Tuning a minibinder against a flavodoxin-like protein

The starting design was a helical minibinder of 89 residues, set against the loops and helices of a flavodoxin-like domain-containing protein from Bacillota. All structures and binding outcomes described here were computed, and none was measured.

Target sequence: MKTLVTYFSWSGNTTKIAQDIAKRTNGDLYRIERITPYSKDYNTCAYVEAKDEYDNHKRPAIKTPLPNINEYDAVIVAFPIWWYTSPMTVSTFFESFQDWKGKKVYIFANSYSDIPSQFTNSLNDAKRSANNANIIPGLYNKDIKNLQSWLKKNEF

Starting binder sequence: MSEFGVPEAEIERAFRRFERDFEPDLREFFREHPELARRLREGVTEELVAESLRAFVEFLQARGIEVSSEIGLFFERYVREAARRGRLR

In silico complex, binder last:
Amino acid sequence: MKTLVTYFSWSGNTTKIAQDIAKRTNGDLYRIERITPYSKDYNTCAYVEAKDEYDNHKRPAIKTPLPNINEYDAVIVAFPIWWYTSPMTVSTFFESFQDWKGKKVYIFANSYSDIPSQFTNSLNDAKRSANNANIIPGLYNKDIKNLQSWLKKNEF
Amino acid sequence: MSEFGVPEAEIERAFRRFERDFEPDLREFFREHPELARRLREGVTEELVAESLRAFVEFLQARGIEVSSEIGLFFERYVREAARRGRLR
Repeated sequence: MKTLVTYFSWSGNTTKIAQDIAKRTNGDLYRIERITPYSKDYNTCAYVEAKDEYDNHKRPAIKTPLPNINEYDAVIVAFPIWWYTSPMTVSTFFESFQDWKGKKVYIFANSYSDIPSQFTNSLNDAKRSANNANIIPGLYNKDIKNLQSWLKKNEF
Repeated sequence: MSEFGVPEAEIERAFRRFERDFEPDLREFFREHPELARRLREGVTEELVAESLRAFVEFLQARGIEVSSEIGLFFERYVREAARRGRLR
């Protein structure tokens, strides 16, 4: 199975998760990055940049070239929960493709709070942004020990 | 259900977990920042919360404690509740 592992990360935590998934699936890794980097200052990033994007339903421009999703059988998308859902850069990524053609897209999210409804929100946002994608729940805050078992169950 | 599509009960449980997990750190933080604690007891403003949060994030980073994307919301609620109840130390 040819797998694309995409991710957004600010602090580096999601980067480590995505790298482990790519290693275990022998997948290609792609980082979703805002063209203008987010501030490294927590207050500015969270309460100015990210909040503005969330409140105003923005689609921040992301770095190119984008991967060719048609080359892959499955796409994994990993991100931290920002403002009760996925970061707006992830929505930009999904909306960069006109038609996902029923492609399996597995959503992985992490958050300290472990609030279940935040994950549900991110799944719904993915469904709205990734036209005709087959959005499938991945792991939400699962420790790394569950990753291998989950991958095997989902035929990776 | 909040405006973010998250049940209030889920938010409440997450906040109480934050209080338990970070209570020692919060106690030490305010002990090291007595002027912030004093100013917050005298009146909570958005600007003072932001200043205090920036200091708290720096405090956590200096101690090697991971700063989650959600820390700011929980810290703000903690400060407002603690100030209202007279529990800032």

The binder's opening loop lay against target Tyr54 and Tyr84, while its first helix followed the target from Tyr112 to Ser117. Its third helix covered target Asp41, Tyr42 and Asn43. The next loop and the start of the fourth helix bridged these patches, with binder Glu70 hydrogen bonded to target Tyr112, Ser113 and Gln118. Each variant was made from, and compared with, the best binder so far, called the working design.

The first variant, Phe4→Tyr/Leu73→Pro, gave a predicted gain. In the binder's opening loop, Tyr4 kept the contacts with target Tyr54, Tyr84 and Asn121 and also reached Trp83. In the fourth helix, Pro73 still touched target Trp83 but gave up leucine's contact with Tyr84 and, having no amide hydrogen, its backbone bond to Tyr47. Broader aromatic packing or a stiffer helix start may have helped, but the swaps were not tested separately. Both entered the working design.

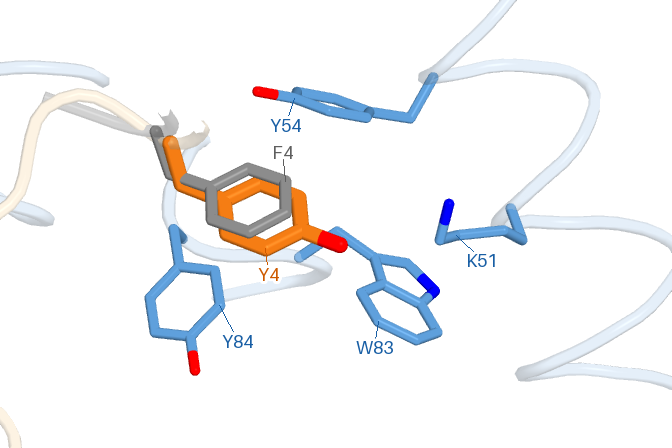
Phe4→Tyr, with the old side chain gray, the new one orange, and target Lys51, Tyr54, Trp83 and Tyr84 blue. Here and below, any dashes link polar atoms that lie close in one sampled model; some don't hold up in repeat predictions, and the text doesn't count them.

With Glu10→Asp, predicted affinity fell. From the first helix, glutamate had rested on target Ile115 and Pro116 and hydrogen bonded to both the backbone and side chain of Ser117. Aspartate kept only the Ile115 contact. It has the same charge but is one carbon shorter, so reach probably mattered, and Glu10 stayed.

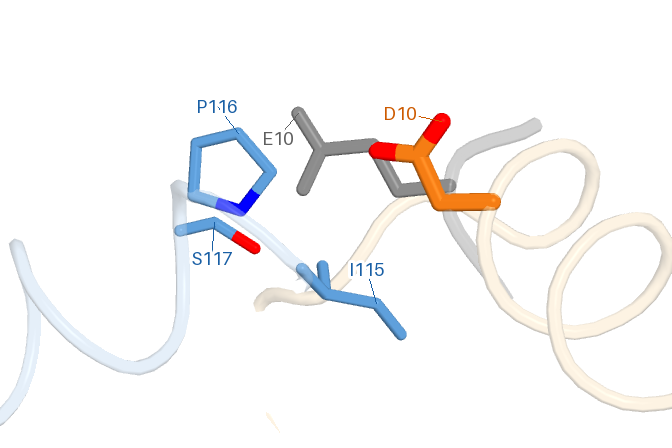
Glu10→Asp beside target Ile115, Pro116 and Ser117.

Glu70→Gln brought a large predicted loss. This loop glutamate had bonded to the target backbone at Tyr112 and Ser113 and to the side chains of Ser113 and Gln118. Glutamine lay against target Trp82 and Trp83 instead. A carboxylate accepts hydrogen bonds through both oxygens, and turning one into a donor group apparently spoiled the match.

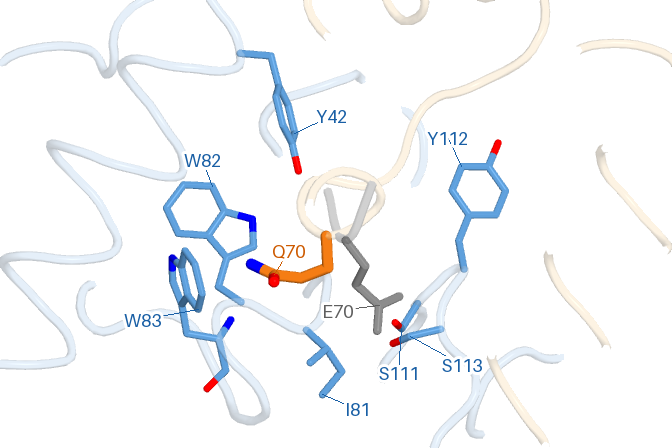
Glu70→Gln among target Trp82, Trp83, Tyr112 and Ser113.

Ile71→Thr lowered predicted affinity. At the start of the fourth helix, isoleucine had leaned on target Tyr42, whereas threonine met Tyr112, and the bonds from binder Arg17 and Asp21 to that residue disappeared. The smaller, more polar side chain was probably a poorer partner for the ring of target Tyr42.

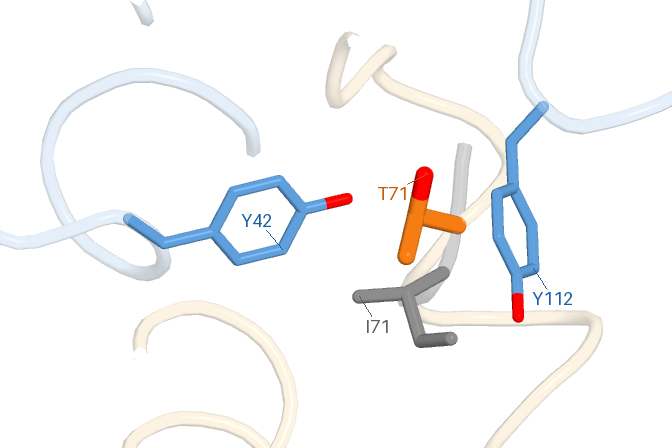
Ile71→Thr with target Tyr42 and Tyr112.

For Tyr4→Ile/Glu70→Arg, predicted affinity fell steeply. The binder could not be placed reliably, so there were no new contacts to read. One swap removed the ring facing target Tyr54, Trp83 and Tyr84, and the other put a positive charge where a carboxylate had accepted hydrogen bonds. Either could have contributed.

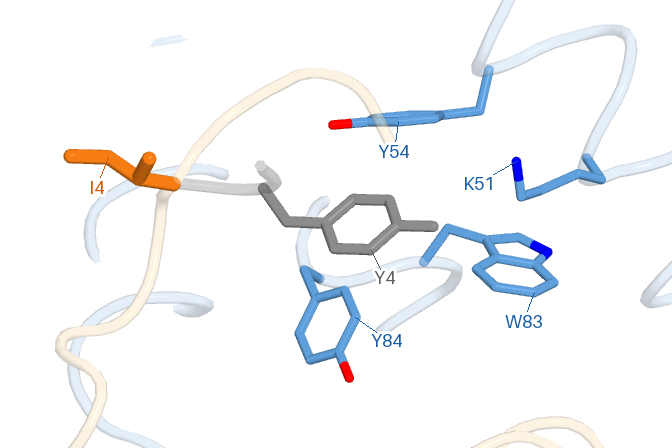
Tyr4→Ile, laid onto the working design's pose, near target Tyr54, Trp83 and Tyr84.

The swap Ala14→Gly produced a predicted loss. Alanine's methyl group had joined the first helix to target Ile115, while glycine only grazed Ile115 and Ser113. Glycine also tends to loosen helices, which might explain why nearby binder Arg17 and Asp21 let go of target Tyr112.

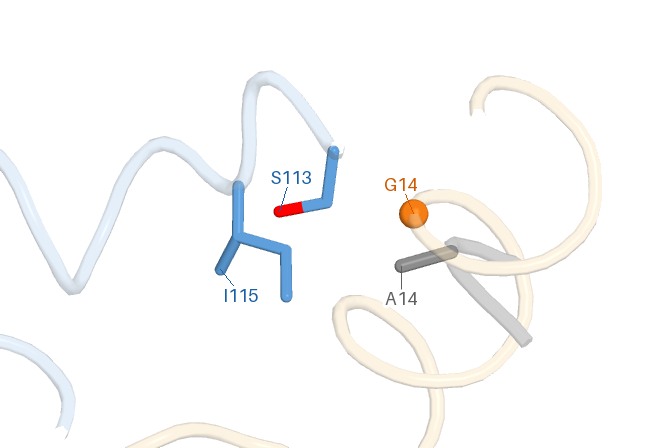
Ala14→Gly opposite target Ser113 and Ile115.

Ile11→Ser sent predicted affinity sharply down, and no dependable binding arrangement emerged. This first-helix isoleucine had scarcely reached target Ile115, so its interface contacts did not explain the result. It may instead have supported the binder's own fold.

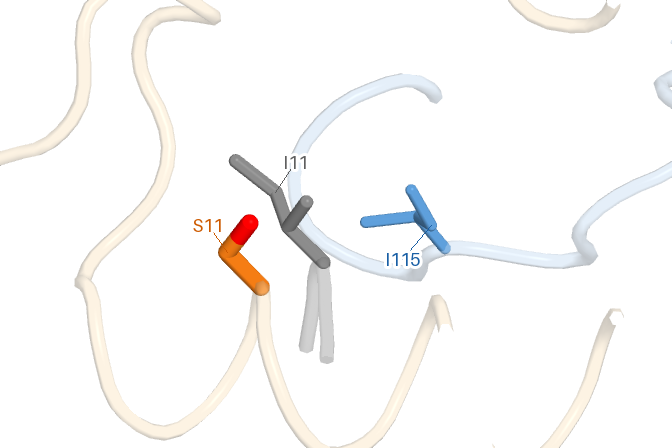
Ile11→Ser near target Ile115.

At the same position, Ile11→Val caused a large predicted loss. Valine brushed target Ile115 much as isoleucine had, yet binder Arg17 and Asp21 lost their bonds to target Tyr112. Together with the serine result, this suggested that hydrophobicity alone was insufficient and that isoleucine's full bulk helped position the helix.

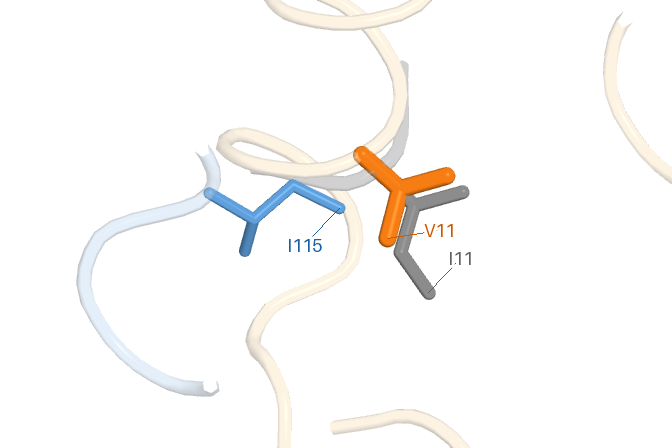
Ile11→Val near target Ile115.

Predicted affinity fell with Arg17→Glu/Ala50→Asp. In the first helix, arginine had bonded to the backbone of target Tyr112, although it sat near the positive Lys142. Glutamate lost that bond and lay at the fringe of the target's acidic Asp114. In the third helix, Asp50 hydrogen bonded to target Asn43, as alanine's backbone had done. Relief of the repulsion seemingly did not repay the costs, though neither swap was isolated.

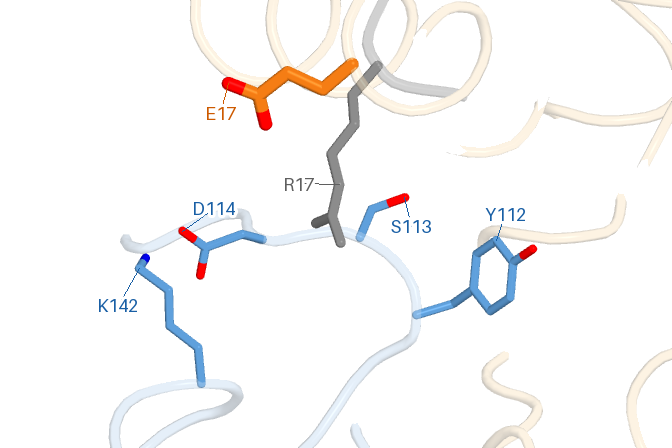
Arg17→Glu with target Tyr112, Ser113, Asp114 and Lys142.

Ala14→Leu/Val57→Trp led to a large predicted loss and left the binder's placement uncertain. Ala14 had fitted against target Ile115, and Val57, in the third helix, against target Tyr42. Both replacements were much bulkier, making crowding at one or both sites a plausible cause.

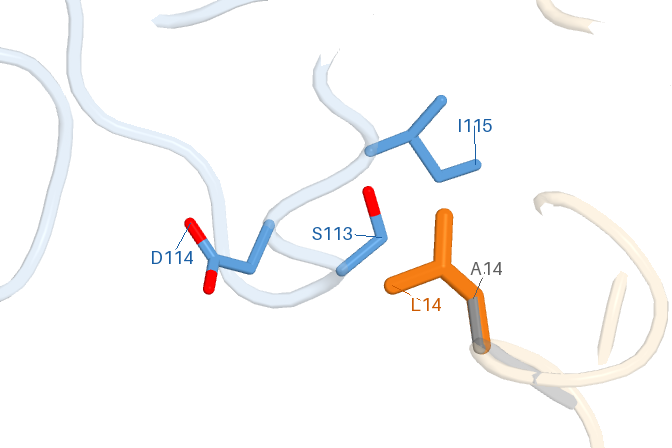
Ala14→Leu, laid onto the working design's pose, beside target Ser113, Asp114 and Ile115.

In the variant Val57→Phe/Pro73→Glu, predicted affinity dropped sharply. Phe57 kept target Tyr42 and added Trp10, while Glu73 kept target Trp83 and bonded to Tyr47 and Tyr84. Elsewhere, however, binder Ile71 left target Tyr42, and binder Arg17 lost its bond to target Tyr112. The new contacts may have come at the expense of the surrounding fit.

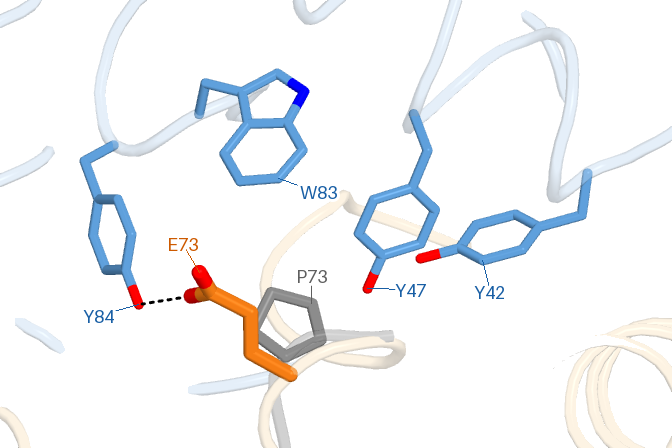
Pro73→Glu among target Tyr42, Tyr47, Trp83 and Tyr84.

Pro7→Thr/Glu10→Val gave a large predicted loss. Pro7, in the opening loop, had only skimmed target Ser117, and threonine made no lasting contact. Val10 touched target Ile115, but its side chain could not hydrogen bond to Ser117, and the binder shifted on the target. This echoed the aspartate result at position 10, although losing proline's rigidity may also have mattered.

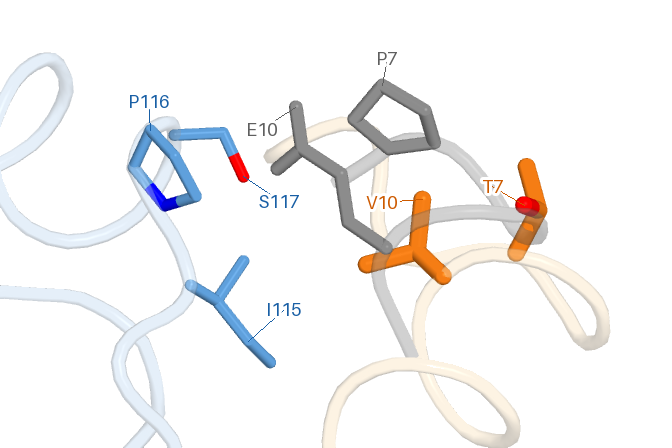
Pro7→Thr/Glu10→Val alongside target Ile115, Pro116 and Ser117.

After Val67→Thr, predicted affinity declined. The loop valine had nestled against target Tyr42, but threonine made only glancing contact with Trp10 and Ser11, and binder Gly72 lost its backbone bond to target Tyr47. Because the two side chains are similar in shape, the result pointed to a preference for nonpolar surface here.

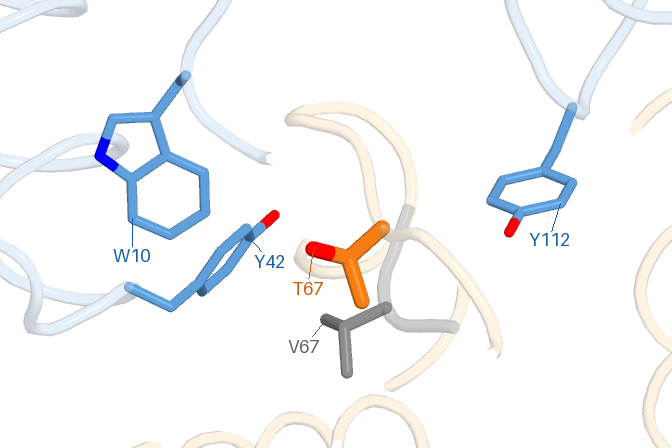
Val67→Thr with target Trp10, Tyr42 and Tyr112.

Asp21→Lys left predicted affinity about the same. This first-helix position exchanged a hydrogen bond to target Tyr112 for packing against it. Binder Arg17 lost its bond to that tyrosine's backbone, while binder Glu70 gained one to target Ser111. The Arg17 and Asp21 bonds thus appeared replaceable, a warning against blaming other losses on them alone. The working design kept Asp21.

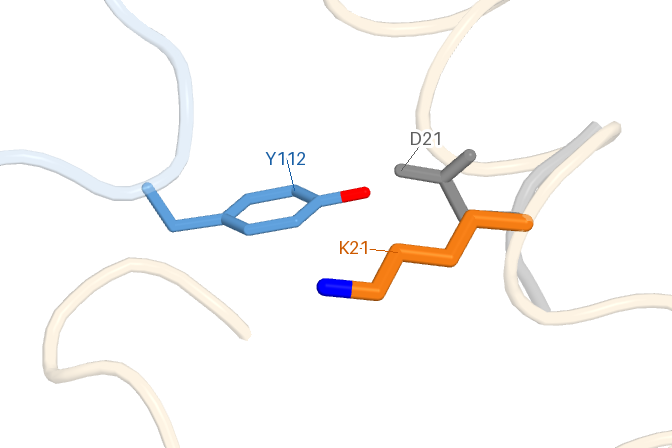
Asp21→Lys next to target Tyr112.

Glu70→Met resulted in a predicted loss. Methionine settled against target Ala46, Trp82 and Trp83, abandoning the polar network around Ser113, while binder Arg17 gained a salt bridge to target Asp114. The loss was smaller than with glutamine, perhaps because methionine suited the tryptophans better, but packing did not seem to replace the carboxylate's bonds.

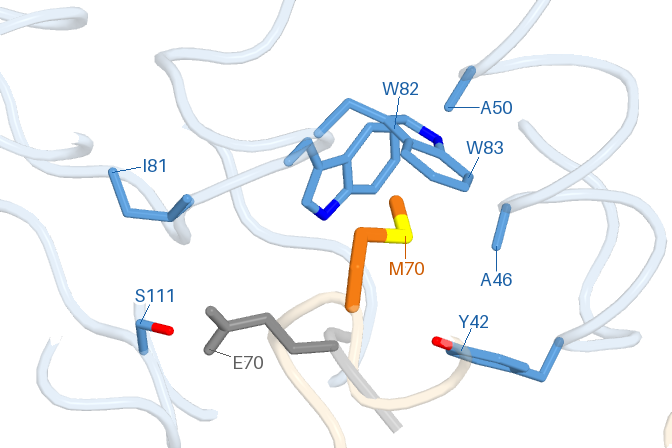
Glu70→Met among target Ala46, Trp82, Trp83 and Ser111.

With Tyr4→Leu/Arg54→Ser, predicted affinity fell a long way. Leu4 retained target Tyr54 and Tyr84 but not Trp83, which also parted from binder Pro73. In the third helix, Ser54 hydrogen bonded to target Asn43 but forfeited arginine's salt bridge to Asp41. Aromatic packing and a charge pair vanished together, so their shares could not be separated.

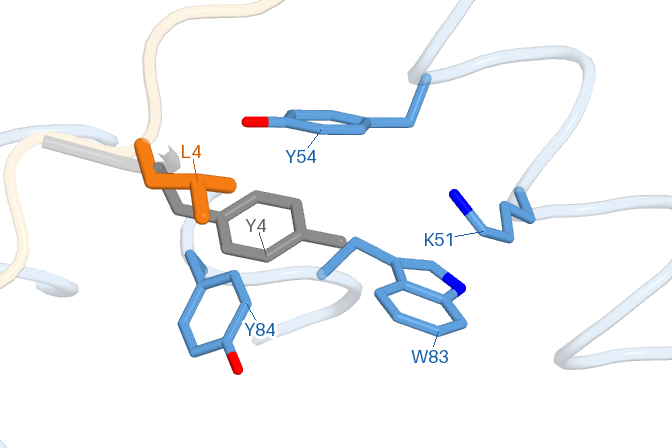
Tyr4→Leu beside target Lys51, Tyr54, Trp83 and Tyr84.

Predicted affinity rose with Gln61→Arg. Glutamine, in the third helix, had found no consistent partner, whereas arginine hydrogen bonded to the backbone of target Lys40. Binder Glu70 also gained a bond to target Ser111. The longer donor side chain probably reached a backbone carbonyl without disturbing its neighbours, and the swap joined the working design.

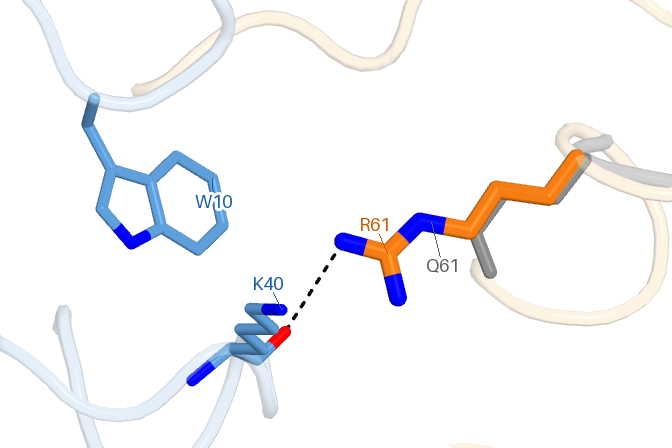
Gln61→Arg with target Trp10 and Lys40.

Ser68→Asp caused a large predicted loss. The loop serine had rested on target Tyr112, while aspartate engaged Ser11, Tyr42 and Pro80. Binder Ser69, Glu70 and Pro73 lost links to target Ile81, Ser111 and Trp83, respectively. The new partners may have pulled the loop out of position, and Ser68 was retained.

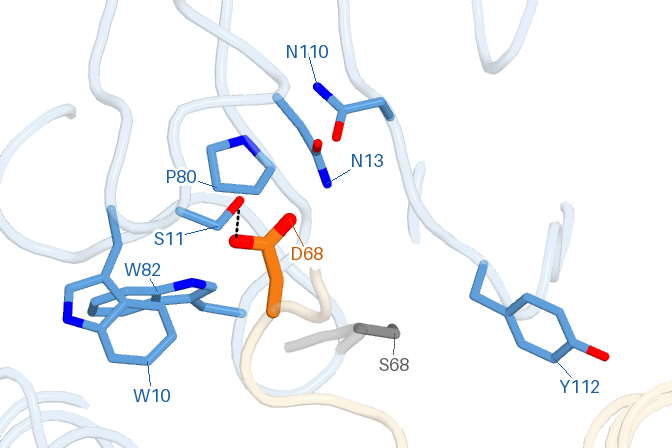
Ser68→Asp among target Trp10, Ser11, Pro80 and Tyr112.

The best design overall carried Phe4→Tyr/Gln61→Arg/Leu73→Pro. It showed a large predicted gain over the start, and its interface was modelled with confidence.

Final binder sequence: MSEYGVPEAEIERAFRRFERDFEPDLREFFREHPELARRLREGVTEELVAESLRAFVEFLRARGIEVSSEIGPFFERYVREAARRGRLR

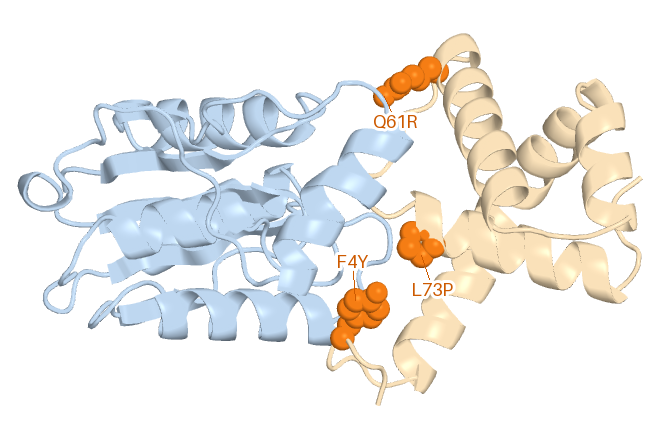
The final complex, with the target pale blue, the binder pale orange, and the side chains of binder Tyr4, Arg61 and Pro73 as orange spheres.

Against this target, the predictions favored precisely placed polar anchors. Binder position 70 needed glutamate for the target's Ser111 to Ser113 loop and Gln118, and position 10 needed glutamate's length to reach target Ser117. Arginine at binder position 61 added a bond to the backbone of target Lys40. Binder Arg54 paired with target Asp41, though its value was never isolated, while position 21 tolerated either charge.

Around these anchors, the predictions favored closely fitted packing: binder Tyr4 and Pro73, taken together, against target Trp83; nonpolar Val57, Val67 and Ile71 on the side facing target Tyr42; and Ala14 against target Ile115, with binder Ile11 left intact. They disfavored shortening or neutralizing the anchoring glutamates, making the hydrophobic positions polar, enlarging positions 14 and 57 together, and placing aspartate at 68. New contacts at a swapped residue did not ensure a predicted gain when the neighbouring contacts gave way.